Client: A tryptophan sits in a loop at this site on the target, peptide-methionine (R)-S-oxide reductase from the Parcubacteria group. What does a nanobody need to bind around it?

The target sequence is: MKKDEELSPDLRRVAREGGTETPGSGKYLHEKAKGMYHCAVCGAELFSSETKFDSGTGWPSFTEPVNLEQIELRDDSSEGMQRTEIRCKNCGAHLGHVFNDLPDGKAGKRYCINSVCLDLEKKD

The starting nanobody is: EVQLVESGGGLVQPGRSLTLSCAASGFTFSSYDMGWYRQAPGKQRELVAAIGDSTGHYADSVKGRFTISRDNAKNSIYLQMNSLRPEDTALYYCAATRGTSMYLYWGQGTQVTVSS

The predicted pose of the binder on its target:
């Protein structure tokens, strides 16, 4: 687990202060490589590339985490909106938000994640 | 009242250029990230380009052909679209966001049609 002083300014702003990276700016937005996305703060396994999809929103999106026990969902009423925040359960890092807005009326959730909070462990 | 008003769409031949504009009012423009999204018939809306302070970010399908810019003094953003292709045909939307994973405000859209 990285200390707060070891976090880049962008990672600290998002993971610890609840910010959001600019749409389209994330290093993994267009990433197609197979592998496991780990928490950039503590290294916990959070999302598989197999559930990553192009949501068109400008942020990386996943249909499910690898294990629900690795994330914490919290009510978020900030910015005058009611949303569900996603945190890494191991270290409390803010990851993003989850939505019930899959296209074509599909059931399920969209886990909208800031790239800066993830490190991809690629597999060939 | 928040308004985002797009303009500049039209019918053009492949290989030509268009410039889209979006005029914003009703919020503190400089504190928002801005973006252009598009939706083609039968497809989901997708990000085309976004801009925070000054650096543009682009979908892979338009990188190198489209340029986003903003003018905070005019409360406006622009999309220069060069080397247009038929697959760029869509309704183009201006959007604004601040500190969220979802856009707070959307425009009505302007149609771009690329056809011979």
């Amino acid at each position: 687990m990285k200390k707060d002083e070891e976090l880049s300014p962008d990672l600290r702003r998002v993971a610890r202060e609840g910010g959001t990276e600019t749409p389209g700016s994330g290093k993994y937005l267009h990433e197609k490589a197979k592998g496991m996305y780990h928490c950039a703060v503590c290294g916990a396994e959070l999302f598989s590339s197999e559930t990553k999809f192009d949501s068109g929103t400008g942020w990386p999106s996943f249909t499910e985490p690898v294990n629900l026990e690795q994330i914490e969902l919290r009510d978020d009423s900030s910015e005058g909106m009611q949303r569900t925040e996603i945190r890494c359960k191991n270290c409390g890092a803010h990851l993003g938000h989850v939505f019930n807005d899959l296209p074509d009326g599909k059931a399920g959730k969209r886990y909208c994640i800031n790239s800066v909070c993830l490190d991809l462990e690629k597999k060939d | 009242e928040v308004q985002l008003v797009e303009s500049g769409g039209g019918l053009v031949q492949p290989g030509r250029s268009l410039t889209l504009s979006c005029a914003a009012s009703g919020f503190t423009f400089s504190s928002y990230d801005m973006g252009w999204y598009r939706q083609a018939p039968g497809k989901q809306r997708e990000l085309v380009a976004a801009i925070g302070d000054s650096t543009g970010h682009y979908a892979d399908s338009v990188k190198g052909r489209f340029t986003i810019s903003r003018d905070n003094a005019k409360n406006s953003i622009y999309l220069q679209m060069n080397s247009l292709r038929p697959e760029d045909t869509a309704l183009y939307y201006c959007a604004a966001t601040r500190g969220t994973s979802m856009y707070l405000y959307w425009g009505q859209g302007t149609q771009v049609t690329v056809s011979s």

Consultant: That is target W59, initially touched by Y103 in the binder's CDR3. Numbering runs sequentially along each chain, not by an antibody scheme. All structures and binding effects here are computed predictions, not measurements.

Client: Taking that nanobody as the parent sequence, what about H to S at position 57 with T to I at position 97?

Consultant: Predicted affinity is essentially unchanged, so neither change is kept. In CDR2, histidine touches target T22, G24 and S25, while the smaller serine reaches only G24. In CDR3, isoleucine keeps target P23 and adds W59. A loss and a gain may cancel.

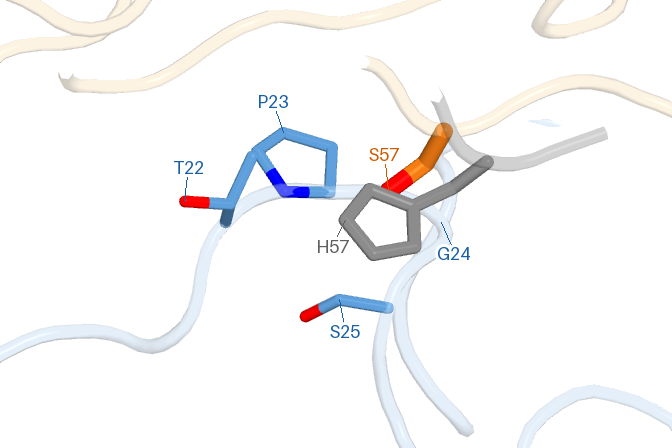
H to S at position 57 beside target T22 to S25, with the old side chain gray, the new one orange and target residues blue. Dashes in these pictures mark polar contacts in a single prediction; the text counts only contacts that most of the models share.

Client: And H to L at position 57 with G to R at position 99?

Consultant: Predicted affinity increases, and this variant becomes the parent sequence. Leucine retains target T22 and S25. The pose shifts: binder R99 and S101 form backbone hydrogen bonds with target T20, and binder M102 settles against target T20 and W59. Better anchoring of CDR3 may explain the gain, though neither change is isolated.

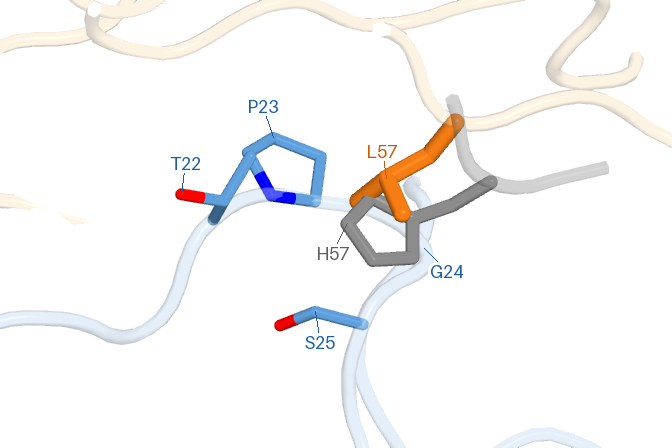
H to L at position 57, with target T22, P23, G24 and S25.

Client: What does M to F at position 102 do?

Consultant: It is predicted to diminish binding greatly. The CDR3 methionine sits among target T20, W59, G96, F99, C112, I113 and N114. Phenylalanine keeps these neighbours and adds target H97, so lost contacts are not the explanation. A rigid ring probably fits this pocket less well than a flexible chain.

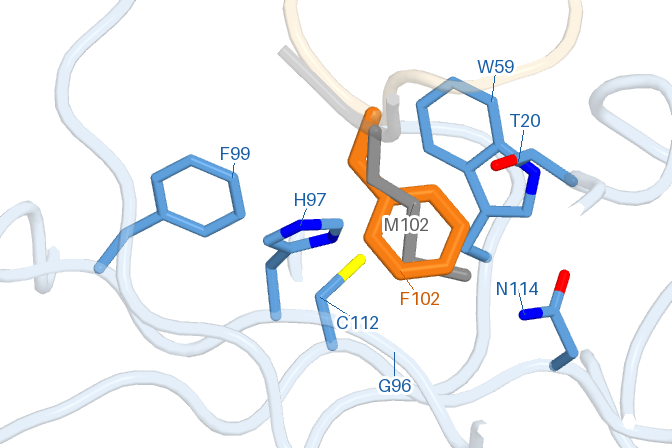
M to F at position 102 among target residues including W59, F99 and C112.

Client: How about T to Y at position 100?

Consultant: Predicted affinity decreases sharply. This CDR3 threonine only grazes target G18, T20, E79, R83 and H97. The tyrosine variant cannot be placed reliably, so crowding by its ring is only a guess.

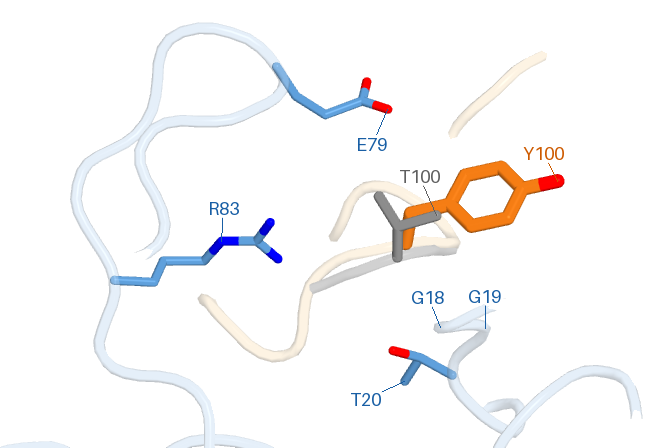
T to Y at position 100 near target G18, T20, E79 and R83.

Client: What about L to N at position 57?

Consultant: This change is predicted to boost binding and joins the parent sequence. Leucine rests against target T22 and S25, whereas asparagine touches G24 and hydrogen-bonds to the target's P23 backbone. A compact amide seems to suit this loop because it can pair with a backbone group that leucine cannot satisfy.

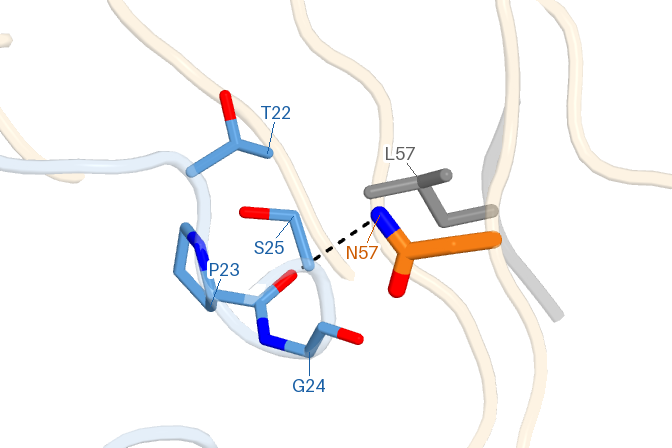
L to N at position 57 alongside target T22 to S25.

Client: And R to P at position 98 with S to Y at position 101?

Consultant: Predicted affinity increases, and both CDR3 changes are carried forward. Proline gives up arginine's salt bridge to target E79 and makes no lasting contact. Tyrosine trades serine's hydrogen bonds to target T20 and R83 for contact with target M81, R83, H97 and F99. Its broad ring plausibly covers that patch, and proline may stiffen the loop, but this variant cannot divide the credit.

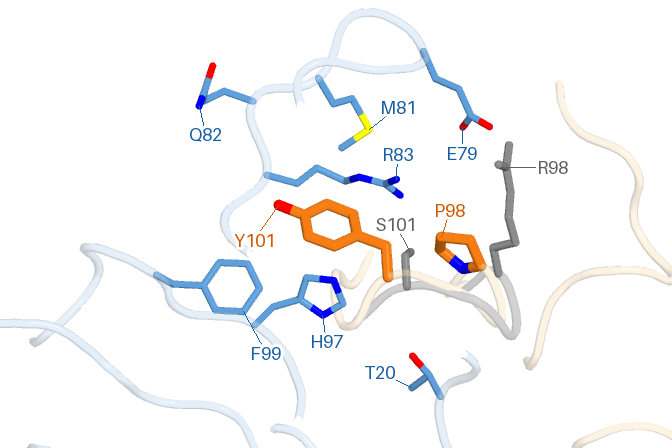
R to P at position 98 and S to Y at position 101, with target E79, M81, R83, H97 and F99.

Client: What happens with Y to S at position 101 and Y to P at position 103?

Consultant: A large decrease in predicted affinity follows. Serine regains its hydrogen bonds to target T20 and R83, but the ring's contacts go. Proline touches target M81, R83 and F99, where binder Y103 reaches only M81. That apparently cannot replace the aromatic cover, or proline may strain CDR3.

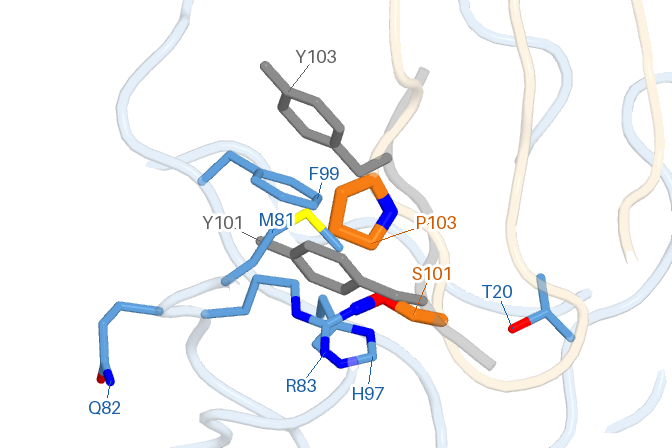
Y to S at position 101 and Y to P at position 103, near target T20, M81, R83 and F99.

Client: How does A to Y at position 50 fare with T to H at position 100?

Consultant: The pair is predicted to diminish binding severely. In CDR2, tyrosine adds target T22 to alanine's contact with P23, while histidine engages target E79 and R83. However, the pose shifts, breaking hydrogen bonds from binder D33 to target T22 and from binder Q44 to target D54. The added bulk may displace the nanobody.

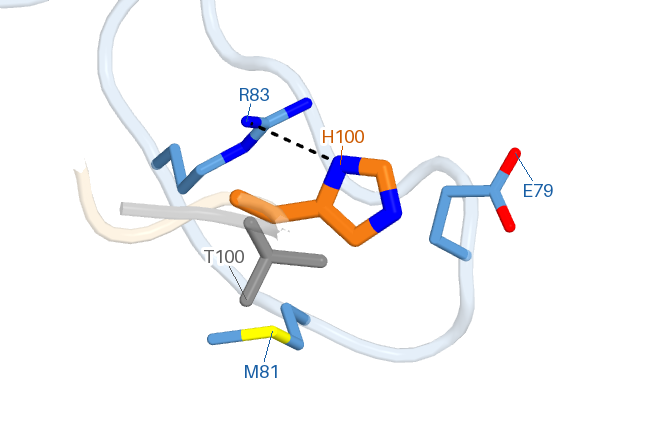
T to H at position 100 near target E79, M81 and R83, with the old binder laid onto the new pose.

Client: And N to R at position 57 with Y to S at position 101?

Consultant: Predicted affinity decreases steeply. Arginine touches target S25 but lacks asparagine's bond to the P23 backbone. Serine bonds through backbone to target T20, yet keeps only R83 from the target patch that tyrosine covers. Either loss could be responsible.

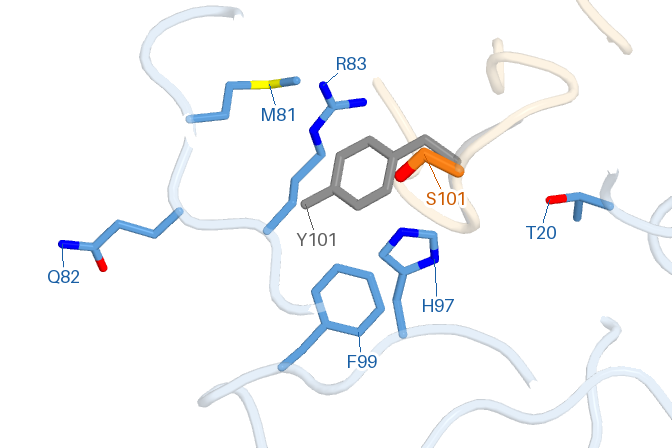
Y to S at position 101, with target T20, M81, R83, H97 and F99.

Client: What about N to T at position 57 with L to M at position 104?

Consultant: Together they are predicted to diminish binding greatly. Threonine preserves the bond to target P23 and adds contact with S25. In CDR3, methionine keeps target W59 but loses leucine's contact with target T57, and binder Y101 trades target H97 for E79. These modest differences do not readily explain so large a drop.

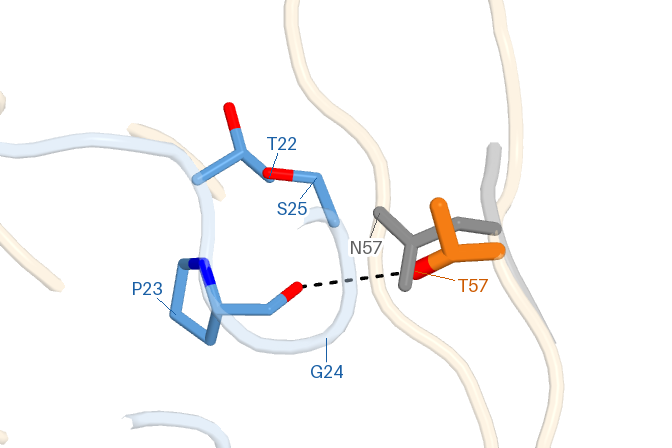
N to T at position 57 beside target T22 to S25.

Client: And D to G at position 33 with T to S at position 100?

Consultant: Predicted affinity decreases by a wide margin. The CDR1 aspartate hydrogen-bonds to target T22, and glycine has no side chain to do so. Serine, like threonine, only skims the target. The missing bond is the likelier cause, though unproven.

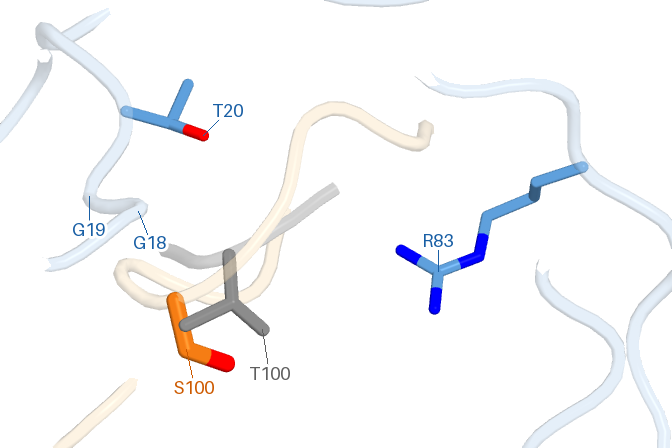
T to S at position 100 near target G18, G19, T20 and R83.

Client: What does M to F at position 102 do in the current parent sequence?

Consultant: Again, it is predicted to diminish binding strongly. Phenylalanine gains contact with target H97 and F99 but loses target I113 and the backbone hydrogen bond to H97. Binder L104 also leaves target T57. The same result in two backgrounds suggests that the pocket selects for shape as well as hydrophobicity.

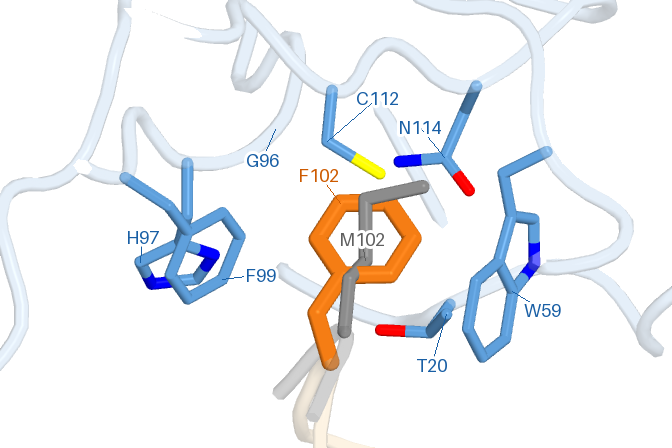
M to F at position 102, surrounded by target residues including W59, H97 and N114.

Client: How about A to W at position 50 with N to E at position 57?

Consultant: There is a large decrease in predicted affinity. Tryptophan reaches target T22 as well as P23, while glutamate touches T22 without asparagine's backbone bond. Binder D33 and Q44 lose their hydrogen bonds, just as in the variant with tyrosine at 50, suggesting that a large ring there disturbs the interface.

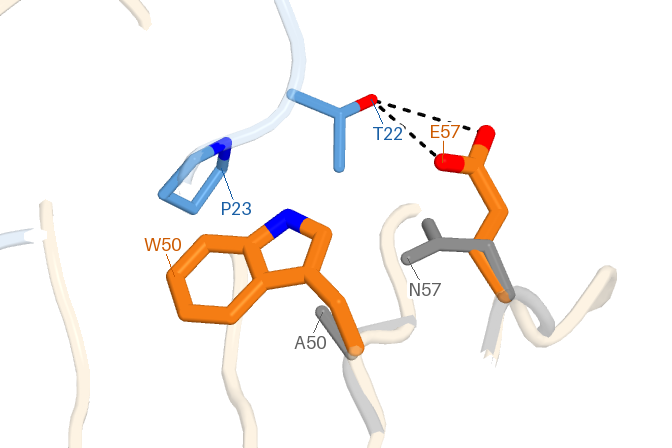
A to W at position 50 and N to E at position 57 by target T22 and P23, with the old binder laid onto the new pose.

Client: And D to R at position 33?

Consultant: Predicted affinity decreases. Arginine keeps a hydrogen bond to target T22 and adds bonds to T20, while binder N57 loses target G24. The contacts leave the result largely unexplained, although immobilizing a long side chain or reversing the charge may carry a cost.

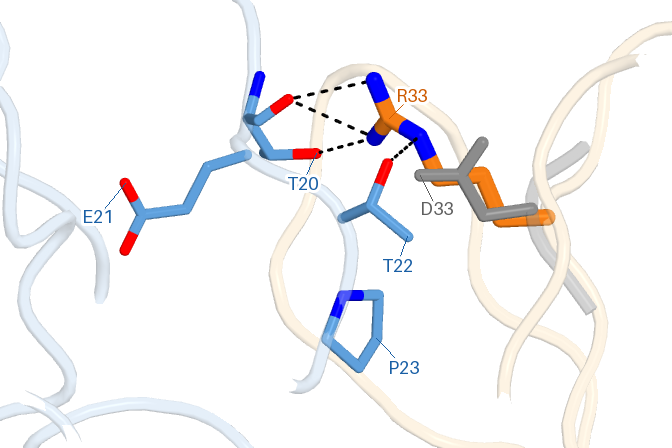
D to R at position 33, with target T20 to P23.

Client: What about N to H at position 57 with Y to W at position 101?

Consultant: These changes are predicted to diminish binding. Histidine lies against target T22, G24 and S25 without bonding to P23. Tryptophan keeps target M81 and R83 and adds E79, but misses H97 and F99. The larger ring may cover the patch less well, though its effect is not isolated.

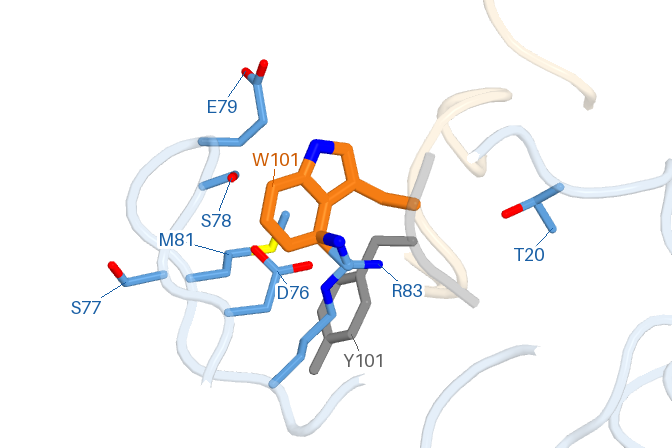
Y to W at position 101 near target E79, M81 and R83.

Client: And I to H at position 51 with T to Q at position 100?

Consultant: Here predicted affinity decreases. Both positions only brush the target, before and after, so direct contacts explain little. Binder Y101 loses target H97 as binder M102 gains side contact with it. Histidine might also unsettle CDR2 by replacing a hydrophobic residue.

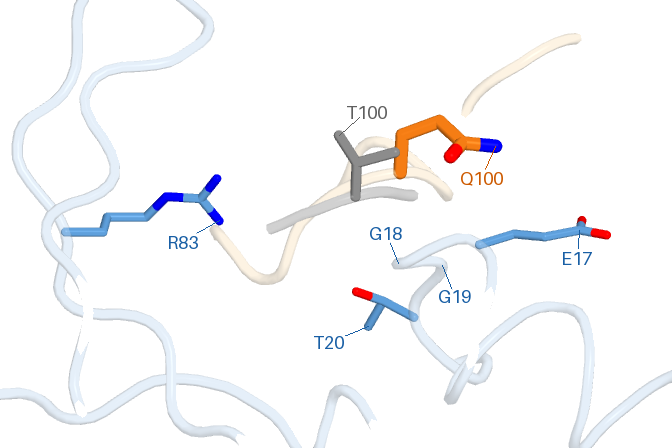
T to Q at position 100 beside target G18, G19, T20 and R83.

Client: What comes of D to L at position 33 with Y to E at position 101?

Consultant: Predicted affinity decreases sharply. Leucine touches target T20 and P23 but cannot bond to T22, and binder N57 loses its bond to target P23. Glutamate forms a salt bridge with target R83, yet gives up target M81 and F99 and approaches the target's negatively charged D76. Repulsion and lost contacts may outweigh the bridge.

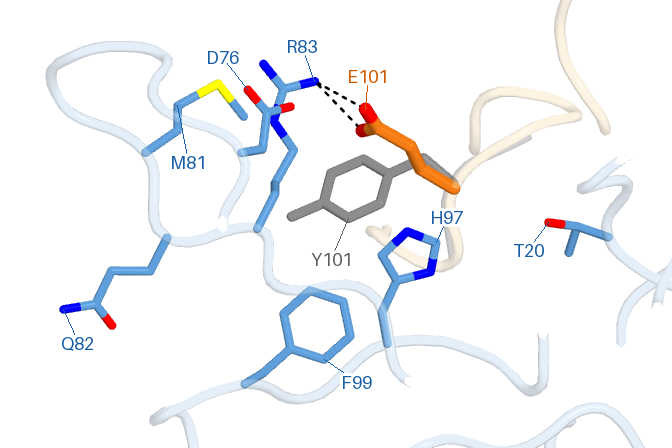
Y to E at position 101, with target D76, M81, R83, H97 and F99.

Client: Which design comes out best overall?

Consultant: The one with H to N at position 57, R to P at position 98, G to R at position 99 and S to Y at position 101. Its predicted affinity is far above the starting nanobody's, and its interface is modelled with confidence.

Its sequence is: EVQLVESGGGLVQPGRSLTLSCAASGFTFSSYDMGWYRQAPGKQRELVAAIGDSTGNYADSVKGRFTISRDNAKNSIYLQMNSLRPEDTALYYCAATPRTYMYLYWGQGTQVTVSS

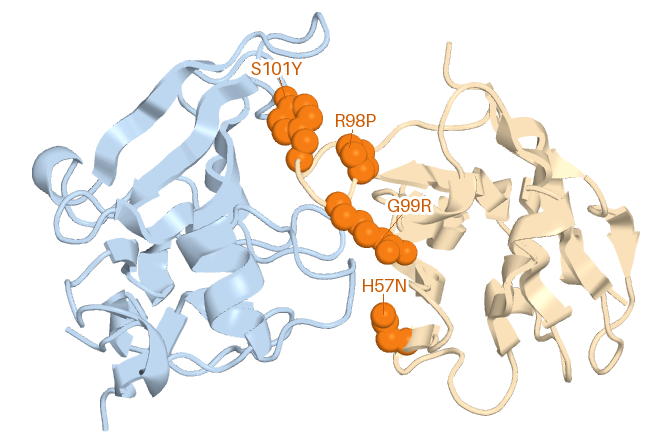
The whole final complex, with the target pale blue, the binder pale orange and side chains that differ from the start as orange spheres.

Client: So what does this target want from a binder?

Consultant: In CDR3, the predictions favor a flexible methionine at 102 in the pocket by target W59, and tyrosine at 101 across target M81, R83, H97 and F99. They also favor keeping binder P98, R99 with its backbone bond to target T20, and binder L104, although these, like Y101, are only ever changed alongside another position.

Against the target's T22 to G24 loop, they favor short hydrogen-bonding side chains, binder D33 and N57, with a small alanine at 50. Binder framework residues Y37, Q44 and L47 hold the target's D54 to G58 stretch.

They argue against phenylalanine at 102, tyrosine at 100 and arginine at 33 and, less directly, against large rings at 50 or a negative charge at 101. Added contacts alone are a poor guide to predicted affinity here.